User: The target is the tRNA intron endonuclease from Ignicoccus, possibly a single domain of it.

Target sequence: MYTAYLVGDRVVVLDDAAAKDIYSKGFFGHPLGTEKPKGPEDVKAPLALSPLEALYLLETGVIEIRDITTDKSYSPEELKEIWKFMEGLEEKYLVYKELRNKGFVVRSGLKYGSDFVVYEFGPGIDHAPYVVDVLEKGTSLDPSEIVKGGRVAHGVRKRYIMAIVENGSINYVMLKWYLP

Starting minibinder: MSREVFEVELLRSDGEKVGELEVEFDSDADDDFIREFAEKVLDWIEAFFKSGDPEELEEIAESIKKAFQ

All structures and outcomes here come from computation, with nothing measured experimentally. What do the binder swaps E9Q and F37L do in the first round?

Reply: Predicted binding is stronger, and this design becomes the current lead. On the binder's first strand, Gln9 keeps the backbone hydrogen bond to target Met174 but loses Glu9's packing there. Position 37, in the binder's first helix, makes no lasting target contact either way. The contacts do not explain the gain.

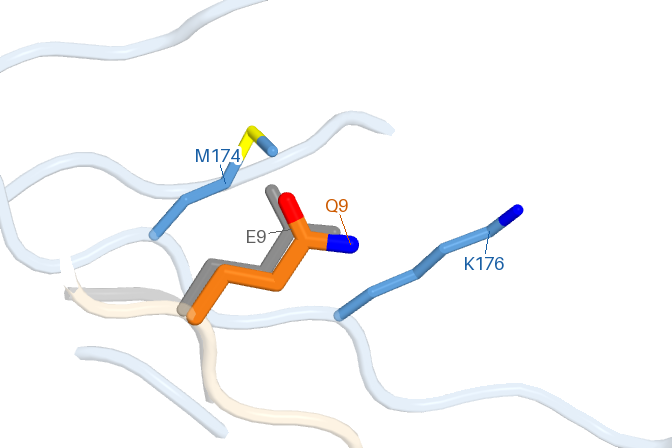
E9Q near target Met174 and Lys176, with the old side chain gray, the new one orange and target residues blue. Only one of the repeated predictions is pictured each time, with dashes for its possible hydrogen bonds; some don't hold up in repeat predictions, and the text doesn't count them.

User: What about L11M and S27P?

Reply: This pair is expected to reduce affinity. Binder Met11 retains the backbone bond to target Tyr172 but no longer rests against it as leucine does. Binder Pro27 sits in a loop without stable target contact, though it could affect the fold. Either swap may be responsible.

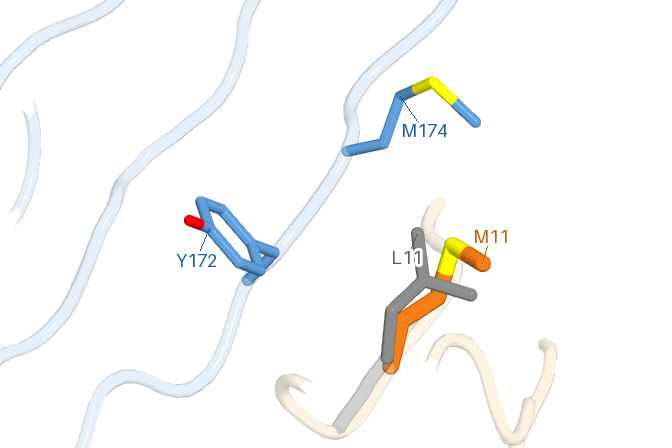
L11M beside target Tyr172 and Met174.

User: And E7R with F49Y?

Reply: The design is less likely to bind, by the model. Binder Arg7 keeps its backbone bond to target Lys176 but brings two positive charges together. In the binder's helix, Tyr49 gains a hydrogen bond to the backbone of target Thr139 and loses contact with Asn171. Charge repulsion plausibly contributes.

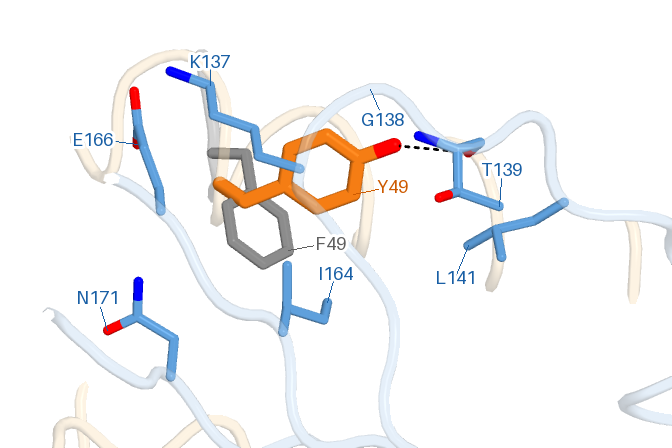
F49Y among target Lys137, Thr139, Ile164 and Asn171.

User: How do E7K and E22Y fare?

Reply: Predicted binding is much weaker. Binder Lys7 preserves the backbone bond and adds contact with target Tyr178, which position 22, on the binder's second strand, only grazes before and after. Losing negative charge near target Lys176 may be the cost.

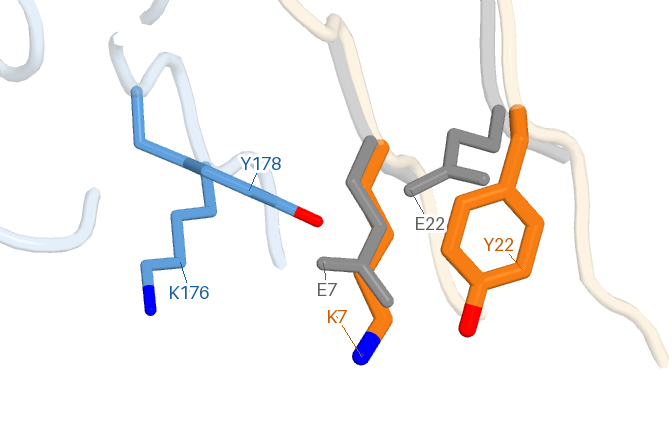
E7K and E22Y near target Lys176 and Tyr178.

User: What happens with F6Y and S13F?

Reply: They are expected to reduce affinity sharply. Binder Tyr6 loses phenylalanine's contact with target Ile146, perhaps because a hydroxyl suits that nonpolar patch poorly. In the binder's loop, Phe13 lies against target Glu98 and Ile170 but gives up serine's hydrogen bonds to Glu98 and Lys102. A small polar residue seems to fit better there.

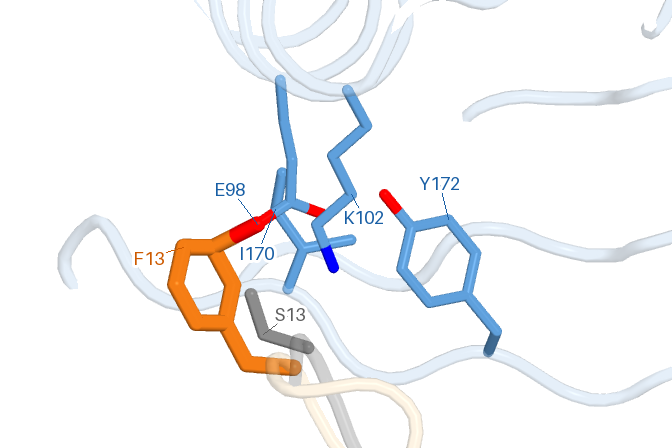
S13F with target Glu98, Lys102, Ile170 and Tyr172.

User: What about E7Q and R12H?

Reply: By the model, binding is far less likely. Binder Gln7 keeps the backbone bond, and His12, like arginine, only skims the target from the loop. Neighboring Ser13, however, loses its hydrogen bond to target Glu98. All three replacements of binder Glu7 remove an acid and fare poorly, suggesting the charge helps, though none is tested alone.

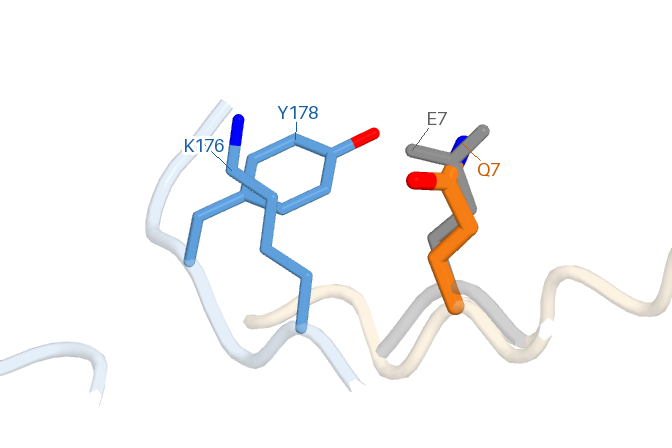
E7Q beside target Lys176 and Tyr178.

User: And R3K with V8H?

Reply: Predicted binding is far weaker, and the binder cannot be placed reliably, so its new contacts are unknown. In the current lead, Arg3 lightly touches the target's end, while Val8 lies by target Val173, Met174 and Leu175. A larger, polar histidine might disrupt that nonpolar neighborhood.

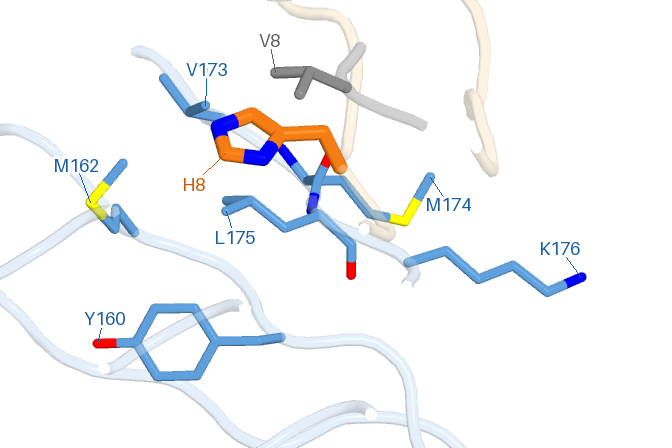
V8H laid onto the earlier design's pose, near target Val173, Met174 and Leu175.

User: What does a round with R12E and I45E give?

Reply: A large drop in expected affinity. Binder Glu45 keeps isoleucine's contact with target Val173 and even adds a salt bridge to Lys137 and a hydrogen bond to Asn171. Meanwhile binder Glu12 hardly meets the target, and Ser13 loses its hydrogen bonds to target Glu98, Lys102 and Ile170. Loosening this loop and partly burying a charge probably outweigh the new bonds.

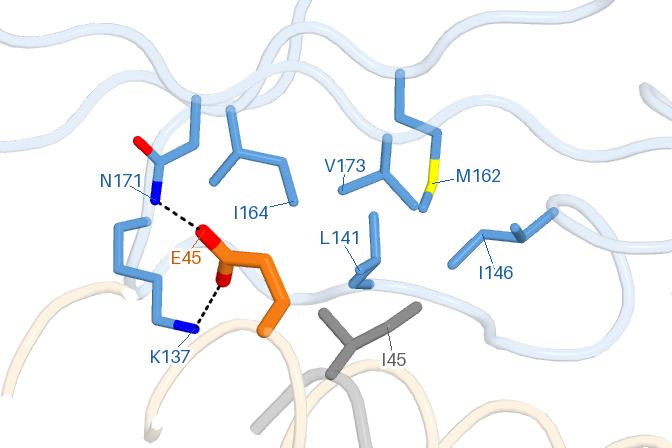
I45E among target Lys137, Ile164, Asn171 and Val173.

User: How about R12Q and I34Q?

Reply: The model makes this design much less likely to bind. Binder position 12 remains marginal to the interface. In the helix, binder Ile34 nestles against target Val147 and Trp177, whereas Gln34 scarcely reaches them, so lost hydrophobic packing is a likely contributor.

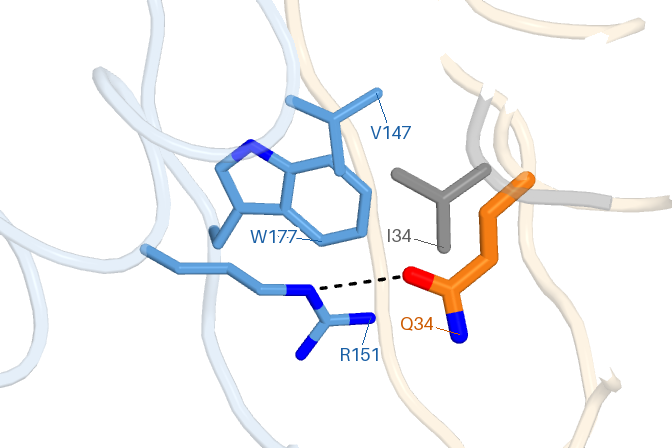
I34Q near target Val147, Arg151 and Trp177.

User: And R12K with D31P?

Reply: Predicted binding is weaker. Binder Lys12 keeps arginine's charge and faint contacts. Pro31 removes the binder's Asp31 salt bridge to target Arg151, which pairs with binder Glu4 instead. The helix also loses some packing against target Trp177 and Ile146, suggesting that proline shifts it.

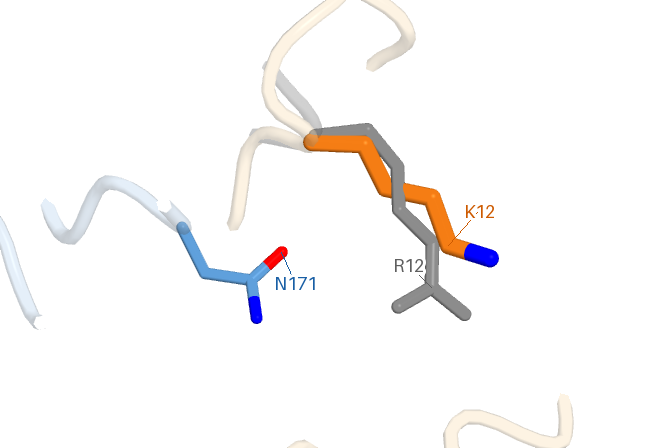
R12K beside target Asn171.

User: What do V8E and F49N do?

Reply: They are expected to reduce affinity greatly, and no trustworthy bound arrangement emerges. Glu8 puts a charge on the binder's strand near nonpolar target residues, while Asn49 removes the ring that lies against target Lys137, Ile164 and Asn171. Either loss of hydrophobic character could be to blame.

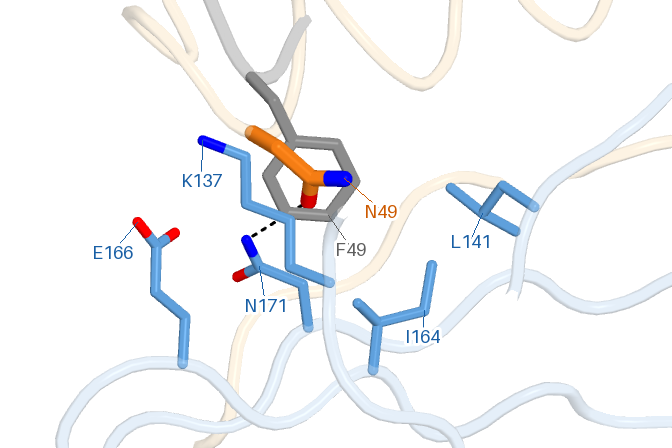
F49N with target Lys137, Ile164 and Asn171.

User: What about L11F and L42V?

Reply: The design is more likely to bind, by the model, and becomes the current lead, retaining E9Q and F37L. Binder Phe11 keeps the backbone bond to target Tyr172 while its packing moves to Met174. The smaller binder Val42 still touches target Leu141 and Pro143 but leaves Asp142. Binder Ile45 and Glu46 now reach target Leu141, through packing and a hydrogen bond respectively, so the helix may settle more snugly. Neither swap can be credited alone.

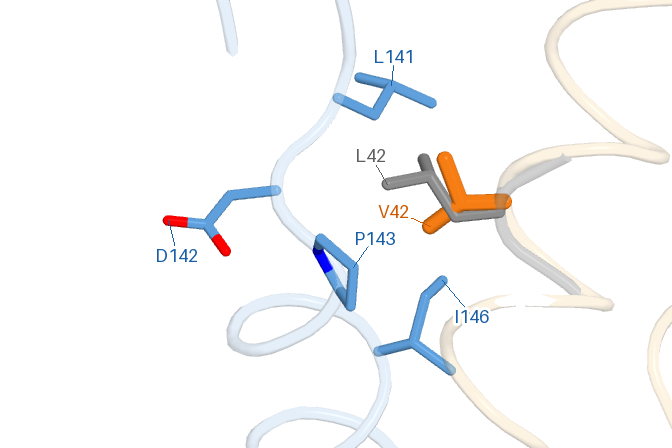
L42V among target Leu141, Asp142, Pro143 and Ile146.

User: How do V5W and E39V fare?

Reply: Predicted binding is about the same, so the current lead stays. Binder Trp5 keeps its backbone bond and packing with target Tyr178 but loses Pro180. Binder Val39 touches target Pro143 just as glutamate does. The added hydrophobic surface seems to buy nothing.

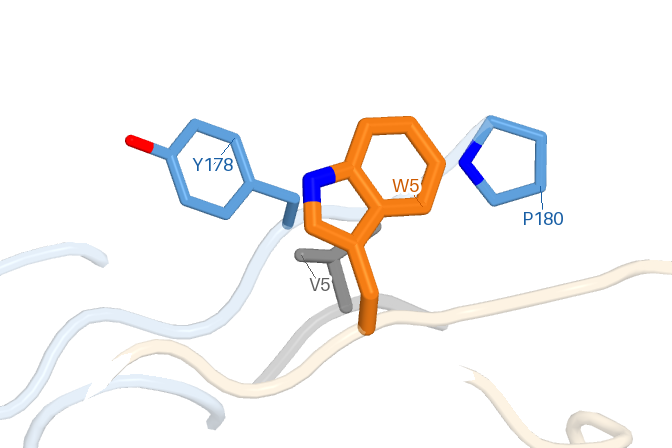
V5W beside target Tyr178 and Pro180.

User: And F6Q with L10Y?

Reply: Expected affinity falls steeply. Binder Gln6 gains hydrogen bonds to target Trp177 and the Lys176 backbone but loses Ile146. Binder Tyr10 keeps leucine's contact with target Val173 and adds Asn171. Both replacements of binder Phe6 add polarity and lose that Ile146 contact, which suggests the nonpolar ring matters.

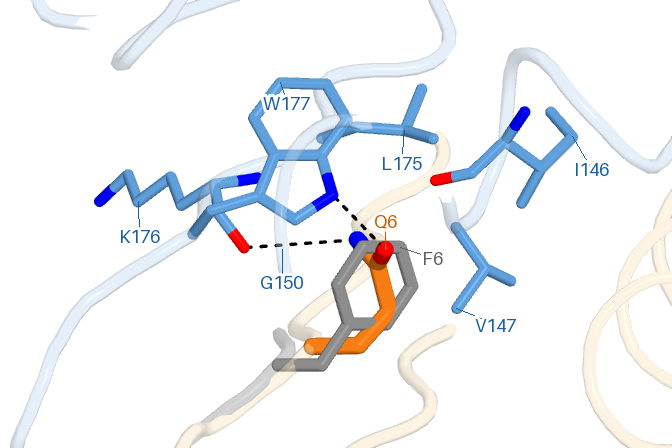
F6Q near target Ile146, Lys176 and Trp177.

User: What happens with E4D and F49L?

Reply: They are expected to enhance affinity, and both join the current lead. The shorter binder Asp4 keeps its hydrogen bond and packing with target Trp177 but loses Leu179. Binder Leu49 covers the same target residues as phenylalanine. Elsewhere, binder Gln9 gains packing on target Met174 and binder Arg12 bonds to target Asn171, while binder Glu7 loses its salt bridge to target Lys176, which therefore appears dispensable. A subtle change in fit may explain the gain.

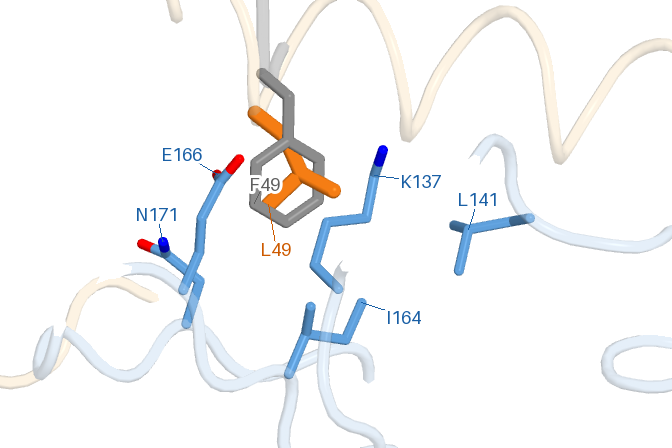
F49L among target Lys137, Ile164 and Asn171.

User: Which design is best overall?

Reply: The one carrying E4D, E9Q, L11F, F37L, L42V and F49L. Its predicted binding is far stronger than the starting design's, and its interface is modelled with confidence.

Final sequence: MSRDVFEVQLFRSDGEKVGELEVEFDSDADDDFIRELAEKVVDWIEAFLKSGDPEELEEIAESIKKAFQ

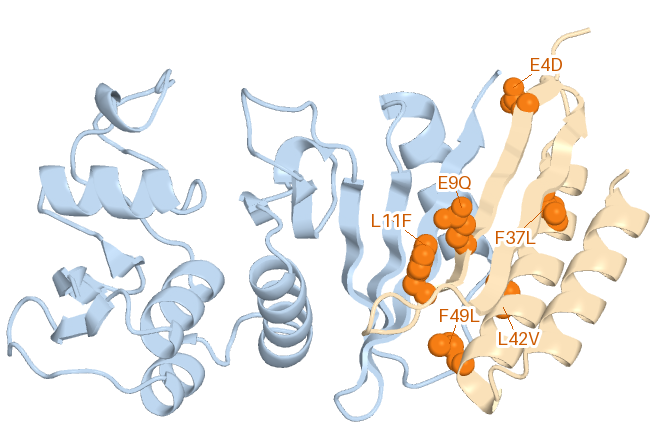
The final complex, with the target pale blue, the binder pale orange and side chains that differ from the start as orange spheres.

User: What does this target want from a binder?

Reply: The predictions favor a strand whose backbone pairs with the target's, through binder positions 5, 7, 9 and 11 opposite target Tyr178, Lys176, Met174 and Tyr172. A small polar Ser13 then ties the binder's loop to target Glu98, Lys102 and Ile170, while Asp4 bonds to target Trp177 at the other end.

They also favor nonpolar packing: binder Phe6 and Ile34 around target Ile146, Val147 and Trp177; binder Val8 and Phe11 along the target strand; and binder Val42, Ile45 and Leu49 across target Pro143, Leu141, Val173 and Ile164.

The predictions argue against polar replacements at binder positions 6, 8, 34, 45 and 49, even when these add hydrogen bonds, and against bulk at 13, proline at 31, or replacing Glu7 or Arg12. Because the swaps come in pairs, each single-position preference remains an inference.